The antibody Fv in this study covers a mixed surface on a LuxR-family regulatory protein from Pseudomonas. The target's N-terminus, short strands and their connecting loops lie beside a helical patch, together presenting aromatic and aliphatic side chains interspersed with charges.

Target sequence: MEFVTYGSLFGKLGSILAERELQCLLAIANGDTDKEVAKRDGVSPRSIKGRIESAMHKLGVFKRAALVAEAMRLGLIGFSCNMTPSPQQNHDQDSHDGVFLA

Starting Fv: VH: QVQLVQSGAEVKKPGASVKVSCKGSGYTFTDYFIHWVRQAPGQRLEWIGEILPKFGSTYYNQKFKGRVTLTVDISASTAYMELSSLRSEDTAVYYCARLVMYGGLGVAFDVWGQGTLVTVSS VL: DVVMTQSPLSLPVTPGEPASISCRSSQSLLLGNRITFLNWYLQKPGQSPQLLIYGASNRASGVPDRFSGSGSGTDFTLKISRVEAEDVGVYYCMQVLRGPITFGQGTKVEIK

This is the structural model for those sequences.
């Protein structure tokens, strides 16, 4: 069992998603656009779109929000830390795990 | 309540195979990894492998790769561990366990099956 | 493989007294400088393991507050503030960060 990290997220390697798919998914889940990921990785936005589409196909979902939600639900990605409790200028609605019991 | 209920004890001869079942109830079976762990008499707990039931994807401890197969029957909410080419040193209690993420606070096995004793003797 | 080392391996205790168990990992269990992949389990006689502590310091549901976990990186401690008869069994630390998942040797806690 091995993990990769991105920002406040981590992803689980060695399961259904390839490493590059998982890394793209983590970036998208952290709020990056395809263009931002492409620029950082030195590839085209088409390549990023392709990786995300492959991940969607593998998980049997048809939208990016559903991809992130499904990956979280299955434990393929997760938070590596508690989120900041005070979202002053943040558009995300949930402050994350510290608010809900498991 | 969340439960994992395992099949009963088995007695096997060297060279045989064993298939242990683990039935999940009280939760959405396909949503959580199932891990397998064994404990030989006087020995540490030893991890065998994992399976994600929704897709049947597996990852094995290399120590057991080639002898262990993890499968699921989603319609029965049941995971299976099959261990082949049994040896006396495979005598152990075999456990299934559910993996849970605690949202930035940790990752753990929160529920374990009751264990299945597998005895390998000539 | 990440080697998990517990001490002591045997811990006879008097009821009502504190107990402390140490666990050391051969590699850091801290991911992203934030989350710690160290868990504590109790295996009571004749039972399967049960989760006590996750993430080094968080009590699992239903675990009494006399149990506490601490530590980070490679050095971890489980404390029982006042041992009760029902606390007897073997305590294991477990790392879940790196495959294969590995466990400590166990610490047998018993009433003397």
């Amino acid at each position: 069992m091995e993990f990769v990290t991105y920002g406040s997220l981590f992803g689980k390697l060695g399961s259904i998603l390839a490493e590059r798919e998982l890394q793209c998914l983590l970036a998208i889940a952290n709020g990056d656009t395809d263009k931002e990921v492409a620029k950082r990785d030195g590839v085209s936005p088409r390549s990023i779109k392709g990786r995300i589409e492959s991940a969607m196909h593998k998980l049997g979902v048809f939208k990016r929000a559903a991809l992130v939600a499904e990956a979280m639900r299955l434990g393929l990605i997760g938070f590596s830390c508690n989120m900041t409790p005070s979202p002053q200028q943040n558009h995300d609605q949930d402050s994350h795990d510290g608010v809900f019991l498991a | 309540q969340v439960q994992l209920v395992q099949s009963g004890a088995e007695v096997k001869k060297p060279g045989a195979s064993v298939k242990v079942s683990c039935k999940g109830s009280g939760y959405t079976f396909t949503d959580y990894f199932i891990h397998w762990v064994r404990q030989a008499p006087g020995q540490r707990l030893e991890w065998i492998g994992e399976i994600l039931p929704k897709f049947g994807s597996t990852y094995y401890n290399q120590k057991f790769k080639g002898r262990v197969t993890l499968t699921v029957d989603i319609s029965a909410s049941t995971a299976y561990m099959e261990l082949s080419s049994l040896r006396s040193e495979d005598t152990a209690v075999y456990y299934c366990a559910r993996l849970v993420m605690y949202g930035g606070l940790g990752v753990a096995f929160d529920v374990w099956g009751q264990g299945t004793l597998v005895t390998v003797s000539s | 493989d990440v080697v998990m080392t517990q001490s002591p391996l045997s811990l006879p205790v008097t009821p009502g007294e504190p107990a402390s168990i140490s666990c050391r990992s051969s590699q850091s269990l801290l991911l992203g400088n934030r989350i710690t992949f160290l868990n504590w389990y109790l295996q009571k006689p004749g039972q399967s393991p049960q989760l006590l502590i996750y993430g080094a310091s968080n009590r699992a549901s239903g675990v009494p507050d006399r149990f506490s976990g601490s530590g980070s990186g490679t050095d971890f401690t489980l404390k029982i503030s006042r041992v009760e008869a029902e606390d007897v069994g073997v305590y294991y630390c477990m790392q879940v960060l790196r495959g294969p998942i590995t466990f400590g040797q166990g610490t047998k806690v018993e009433i003397k």

Every structure and every effect on binding described here is computed, not measured. Antibody residues carry H: or L: for the heavy or light chain and are numbered sequentially along each; target residues have no prefix. Each design is made from, and compared with, the parent sequence, meaning the best one so far.

At the start, H:Asp31, H:Glu50 and H:Lys54 form salt bridges with Arg73, Lys12 and Glu70, respectively. H:Phe33 rests against Lys12, Ser15 and Leu76, and H:Phe55 against Ile16, Leu59 and Leu74. The light chain covers the N-terminus and Ser80, and shares Phe10 with CDR-H3.

The first design combines H:M101F, H:L105G and L:I35M, and predicted affinity rises. In CDR-H3, H:Met101 reached Phe10 and Gly75; in a shifted pose, the phenylalanine adds Phe3, Lys12 and Ile77, suggesting that a broad ring fills this largely apolar patch better. H:Gly105 gives up the leucine's contact with Asn82, while neighbouring H:Gly104 gains a backbone hydrogen bond to Cys81. In CDR-L1, L:Met35 loses a backbone bond to Ser80 but picks up Phe10. The contributions cannot be separated, and all three mutations are carried forward.

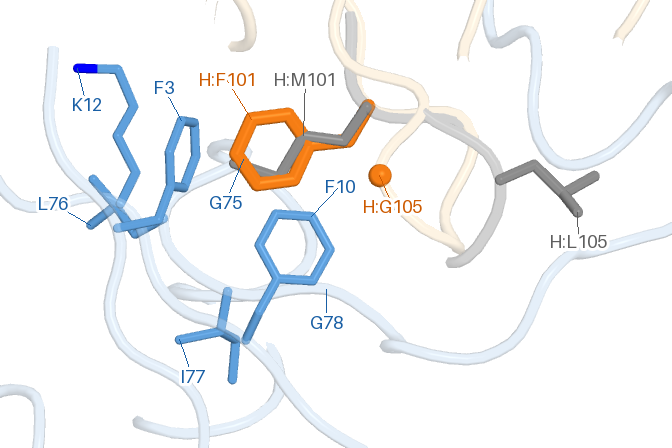
H:M101F and H:L105G near Phe3, Phe10, Lys12 and Ile77, with the old binder laid onto the new pose, old side chains in gray, new ones in orange and target residues in blue. The close-ups each come from a single predicted structure, whose polar contacts are dashed; a bond that most other predictions lack is treated as absent in the text.

H:E50F, L:F37E and L:S61N together are predicted to be strongly deleterious. No reliable binding mode emerges, so only the parent's contacts can guide us. H:Glu50 paired with Lys12, which phenylalanine cannot do, and L:F37E puts a carboxylate where a ring met Phe3 and Phe10. Either could be costly, whereas L:Ser61 only grazed the target's C-terminal tail.

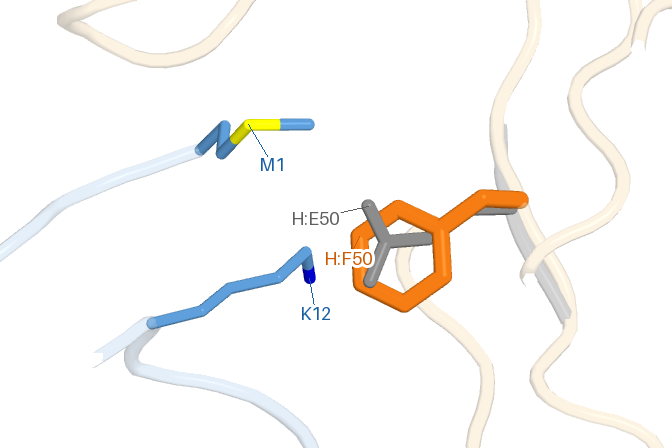
H:E50F beside Met1 and Lys12, with the variant laid onto the parent's pose.

With H:F33Y and H:G103R, predicted affinity is essentially unchanged. The CDR-H1 tyrosine lies against Lys12 and Leu76 as the phenylalanine did, and H:Arg103, like the glycine it replaces, only skims the target. The pose shifts, and H:Ser57 and H:Gly104 lose hydrogen bonds at no evident net cost. The parent sequence is kept.

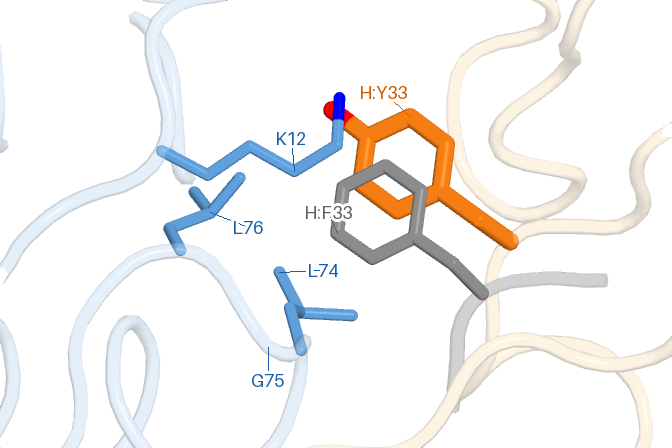
H:F33Y with Lys12, Leu74, Gly75 and Leu76.

Pairing H:L52K with L:N58S is expected to reduce affinity sharply. The complex cannot be modelled with confidence, and the old contacts explain little: H:Leu52 lay at the edge of Leu74 and Leu76, and L:Asn58 just reached Asn82. One possibility is that a lysine charge is poorly accommodated beside those target leucines.

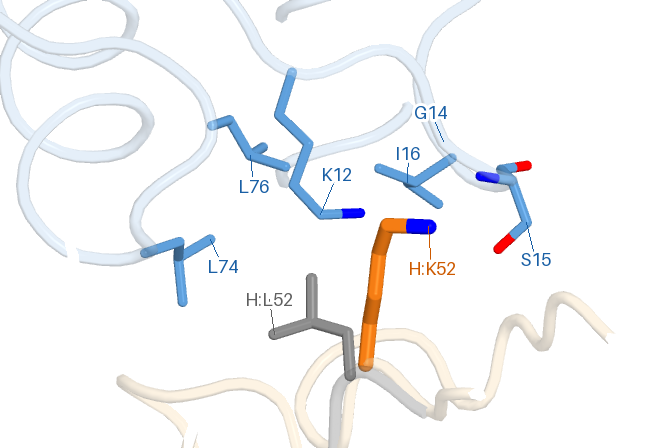
H:L52K placed on the parent's pose, near Lys12, Ser15, Leu74 and Leu76.

The design carrying H:Y59S and L:R34Q is predicted to bind more tightly. Where L:Arg34 simply leaned on Ser80, the glutamine hydrogen-bonds to it and to the backbone of Gly7, so a shorter, neutral amide may suit these loops. H:Tyr59 was only marginally in contact with Met1, as the serine now is with Gly14. As the pose adjusts, L:Leu31 gains Val4, while L:Phe37 leaves Phe10 and H:Gly104 loses its backbone bonds. Both mutations enter the parent sequence.

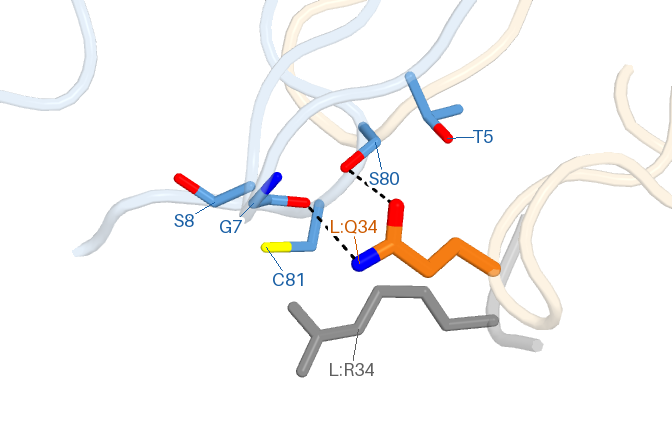
L:R34Q among Thr5, Gly7, Ser80 and Cys81.

When H:E50V, H:Y102N and L:R98Y are introduced, predicted affinity falls steeply. The Fv has no dependable placement. In the parent, H:Glu50 and L:Arg98 formed salt bridges with Lys12 and Glu2, and H:Tyr102 lay against His96. Removing charge pairs from both antibody chains at once is a plausible cause.

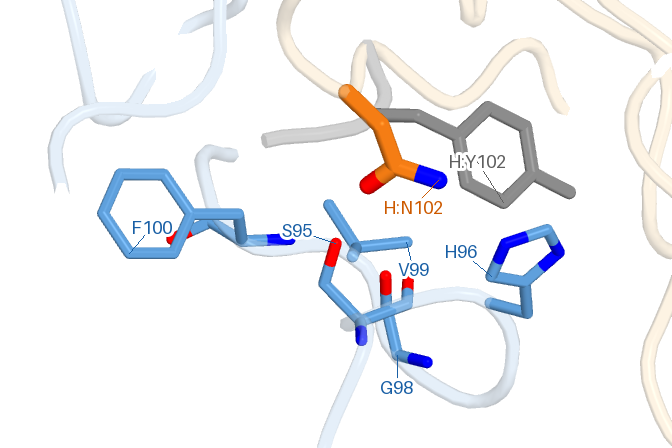
H:Y102N superposed on the parent's pose, near Ser95, His96 and Phe100.

The combination of H:S57M, L:L97R and L:G99R is predicted to be highly deleterious, and yields no trustworthy structure of the complex. Methionine lacks the hydroxyl of H:Ser57, a residue that hydrogen-bonded to Ser15. In CDR-L3, L:Gly99 made a backbone bond with Met1 and L:Leu97 sat loosely alongside, so the arginines may crowd the target's N-terminus.

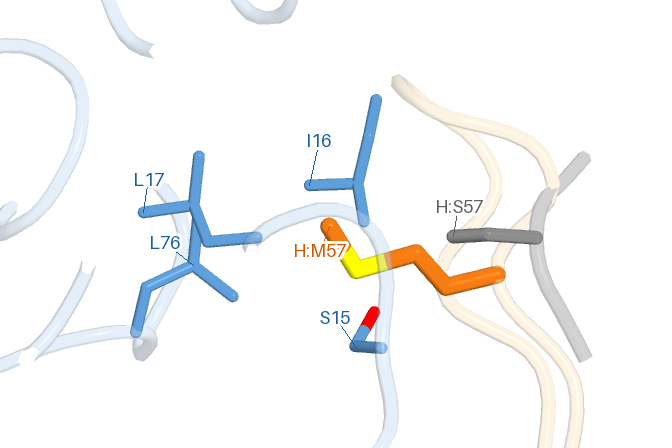
H:S57M laid onto the parent's pose, with Ser15, Ile16, Leu17 and Leu76.

In CDR-H1, H:T30P with H:Y32I is predicted to be neutral. H:Thr30 only brushed Leu74, and neither H:Tyr32 nor the new side chains engage the target consistently, which probably explains the tolerance. H:Asp31 gains contact with Leu74, while H:Leu99 and H:Phe101 lose Lys12. Neither mutation is retained.

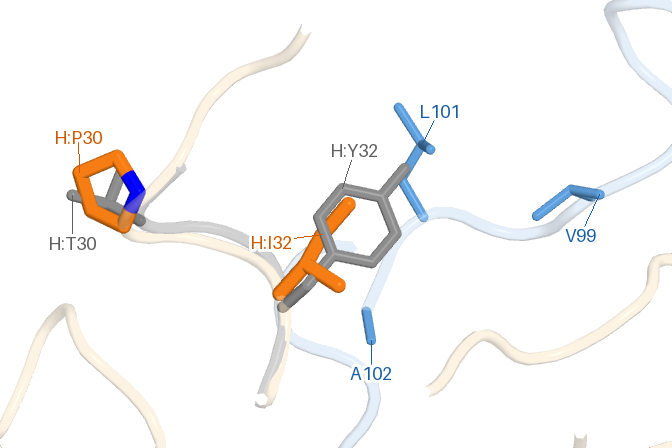
H:Y32I and H:T30P, shown with Val99, Leu101 and Ala102 of the target.

An Fv bearing H:F55M, H:V100I and H:Y102R is predicted to bind more weakly. H:Met55 keeps Ile16 and Leu59 but loses Leu74, as though the slimmer side chain cannot span the patch the ring covered. H:Arg102 gives up the tyrosine's packing on His96, and H:Ile100, like the valine, has no stable partner. Packing against Arg73 and Lys12 also thins elsewhere.

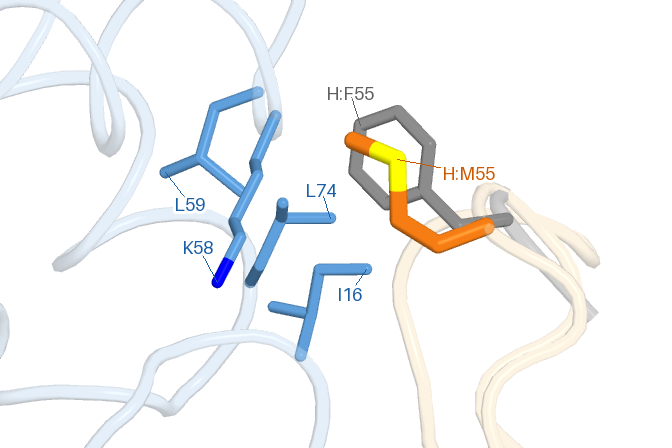
H:F55M with Ile16, Lys58, Leu59 and Leu74.

H:F55Y, H:F101V and L:Q34R are jointly expected to reduce affinity. H:Tyr55 preserves the ring's contacts and adds a hydrogen bond to the Leu59 backbone, so suspicion falls on the other mutations. In a shifted pose, the small H:Val101 holds Phe10 and Gly75 and reaches Gln88, but loses Phe3, Lys12, Ile77 and Gly78. Restoring L:Arg34 forfeits the bonds to Gly7 and Ser80.

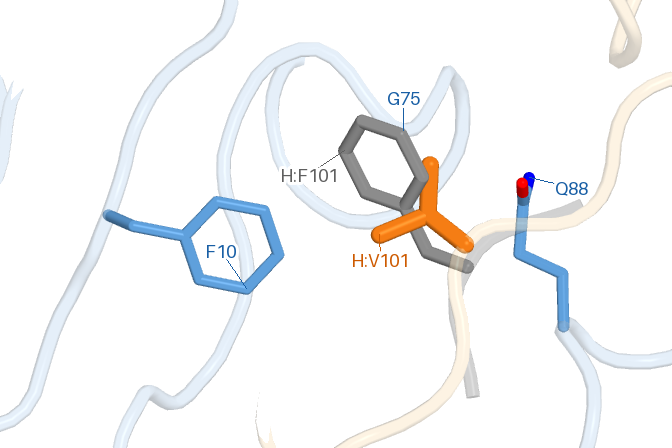
H:F101V near Phe10, Gly75 and Gln88, with the old binder laid onto the new pose.

For H:H35W, H:G104H and L:L31Y, the result is a large fall in predicted affinity. H:Trp35, like the histidine before it, hardly meets the target, and H:His104 actually gains a hydrogen bond to Asn82. L:Tyr31 keeps Val4 and Thr5 but loses the leucine's contact with Phe3. The links from L:Gln34 to Ser80, L:Val96 to Met1 and L:Arg98 to Glu2 also go, suggesting that the added bulk disturbs the light chain's fit.

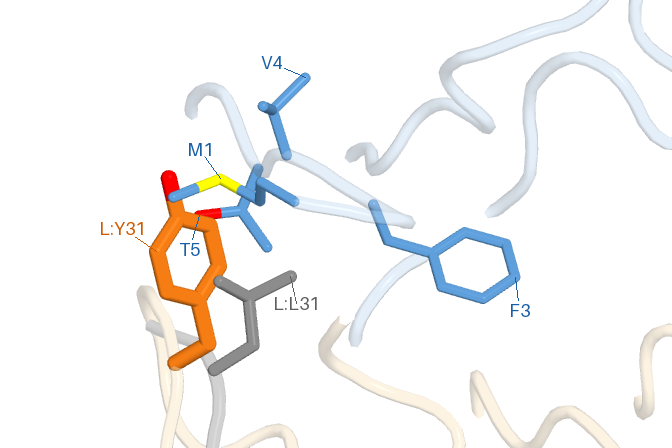
L:L31Y beside Met1, Phe3, Val4 and Thr5.

A design with H:L52F, L:R59S and L:L97I is predicted to bind much more weakly. H:Phe52 settles against Leu74, which the leucine only grazed; L:Ile97 remains peripheral, and neither L:Arg59 nor the serine holds a contact. The pose moves, and packing is lost between H:Asp31 and Arg73, H:Phe101 and Gly78, and L:Leu31 and Val4. The new ring may displace the Fv, but other contacts are gained, and the size of the drop is not well explained.

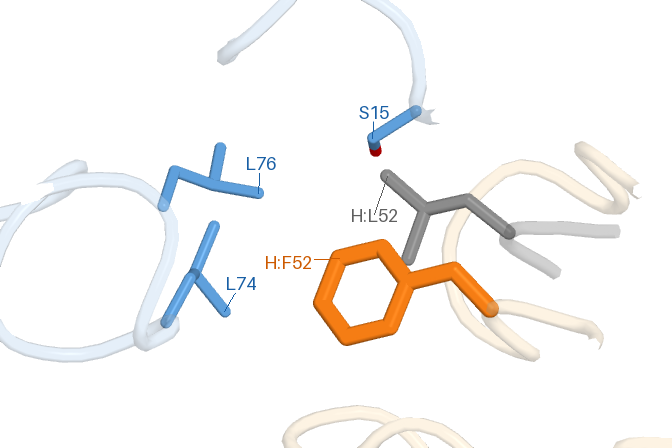
H:L52F with Ser15, Leu74 and Leu76.

Combining H:Y102Q, L:V96L and L:G99N is expected to enhance affinity. L:Asn99 trades the glycine's backbone bond with Met1 for packing and a hydrogen bond with Glu2. L:Leu96 and L:Ile101 no longer pack against Met1, but L:Leu31 and L:Leu97 take it up, and L:Leu97 pairs its backbone with that of Glu2. This new hold on the N-terminus seems to outweigh the loss of the L:Arg98 salt bridge. H:Gln102 releases His96, suggesting that the tail contact is dispensable. All three mutations join the parent sequence.

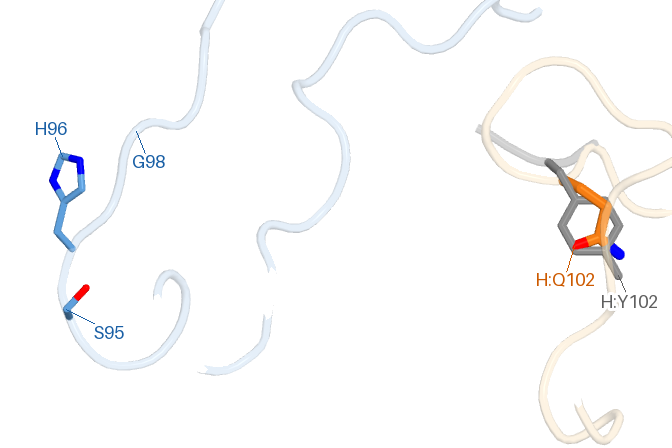
H:Y102Q shown with Ser95, His96 and Gly98.

With H:F33D, H:E50Q and H:G105Y, predicted affinity falls a long way, and the binding mode becomes uncertain. The mutations remove both the ring that covered Lys12, Ser15 and Leu76 and the charge that paired with Lys12. Tyrosine may also be too large where H:Gly105 passed close to Phe79 and Ser80.

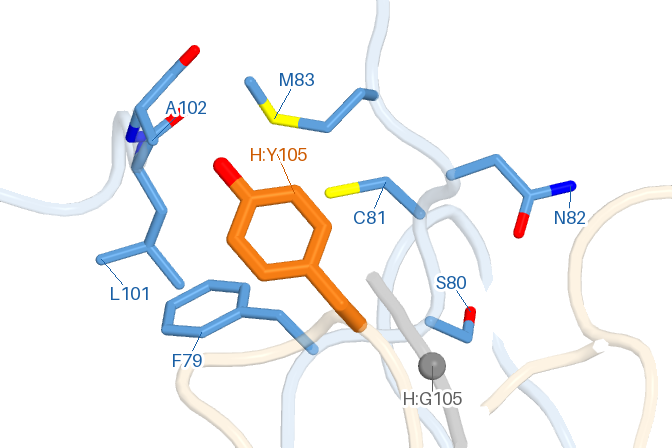
H:G105Y near Phe79, Ser80, Cys81 and Asn82.

H:F33R, H:F101Y and H:G105L are predicted to be severely deleterious as a set. No convincing pose is found, leaving only inference from the parent. H:Arg33 would bring a positive charge up to Lys12, H:Tyr101 would push a hydroxyl into the apolar site around Phe3, Phe10 and Ile77, and H:Leu105 would restore bulk near Phe79.

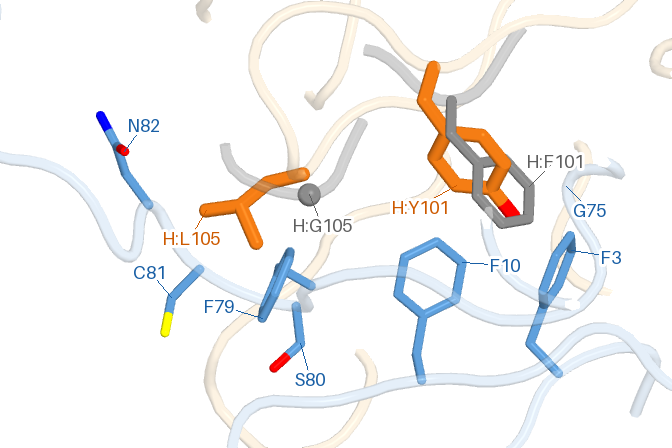
H:F101Y and H:G105L on the parent's pose, with Phe3, Phe10, Gly75 and Phe79.

The design containing H:D31Y, H:K54Q and L:Q34T is predicted to bind more weakly. H:Tyr31 hydrogen-bonds to Arg73 and H:Gln54 still touches Leu74, but the salt bridges to Arg73 and Glu70 are gone, and neutral contacts may be a poor substitute on this charged helix. L:Thr34, shorter than glutamine, loses the Ser80 hydrogen bond and scarcely reaches Thr5.

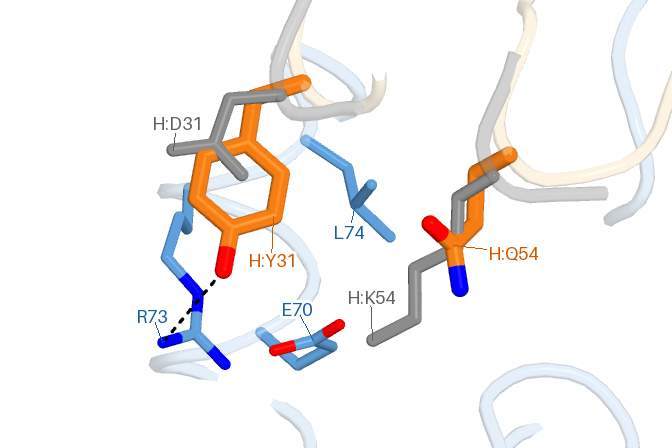
H:D31Y and H:K54Q with Glu70, Arg73 and Leu74.

Introducing H:D31T, H:V107M and L:R98T is expected to reduce affinity greatly. H:Thr31 lies against Arg73 and Leu74 but cannot form the aspartate's salt bridge, and L:Thr98 largely lets go of Met1. H:Met107 meets Phe3 and Phe10 as the valine did, yet the pose shifts and H:Phe101 loses Gly75 and Ile77. The longer methionine may compete with that ring for space.

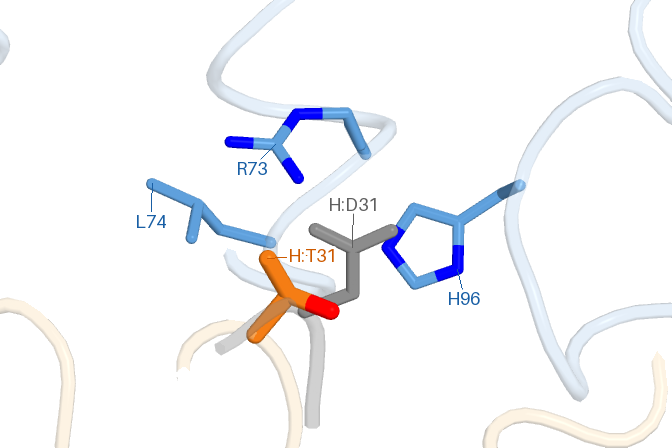
H:D31T with Arg73, Leu74 and His96.

The best design overall carries H:Y59S, H:M101F, H:Y102Q, H:L105G, L:R34Q, L:I35M, L:V96L and L:G99N. It is predicted to bind far more tightly than the starting Fv, through a confidently modelled interface.

Final Fv: VH: QVQLVQSGAEVKKPGASVKVSCKGSGYTFTDYFIHWVRQAPGQRLEWIGEILPKFGSTSYNQKFKGRVTLTVDISASTAYMELSSLRSEDTAVYYCARLVFQGGGGVAFDVWGQGTLVTVSS VL: DVVMTQSPLSLPVTPGEPASISCRSSQSLLLGNQMTFLNWYLQKPGQSPQLLIYGASNRASGVPDRFSGSGSGTDFTLKISRVEAEDVGVYYCMQLLRNPITFGQGTKVEIK

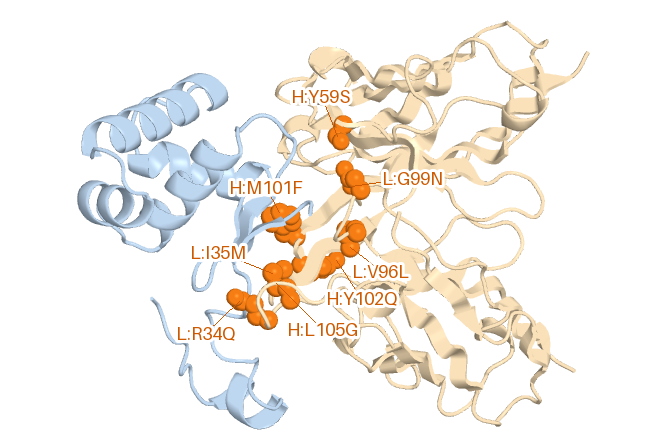
The whole final complex, with the target in pale blue, the binder in pale orange and side chains that differ from the start as orange spheres.

Because the mutations came in groups, preferences at single positions remain inferences. The predictions favor a hydrophobic centre over Phe3 and Phe10, built on H:Phe101 with support from H:Val107, L:Leu31, L:Met35 and L:Phe37. They also favor aromatic rings at H:33, over Lys12 and Leu76, and at H:55, across Ile16, Leu59 and Leu74. Around this centre they favor complementary charges, with H:Asp31 facing Arg73, H:Glu50 facing Lys12 and H:Lys54 facing Glu70, and hydrogen-bonding amides, with L:Gln34 at Ser80 and L:Asn99 at Glu2.

The predictions argue against neutralizing those heavy-chain salt bridges, replacing interface aromatics with charges, or exchanging H:Phe101 for valine or tyrosine. They likewise disfavor lysine or phenylalanine at H:52, extra bulk at H:104, H:105 and H:107, and added arginines in CDR-L3 beside the target's N-terminus.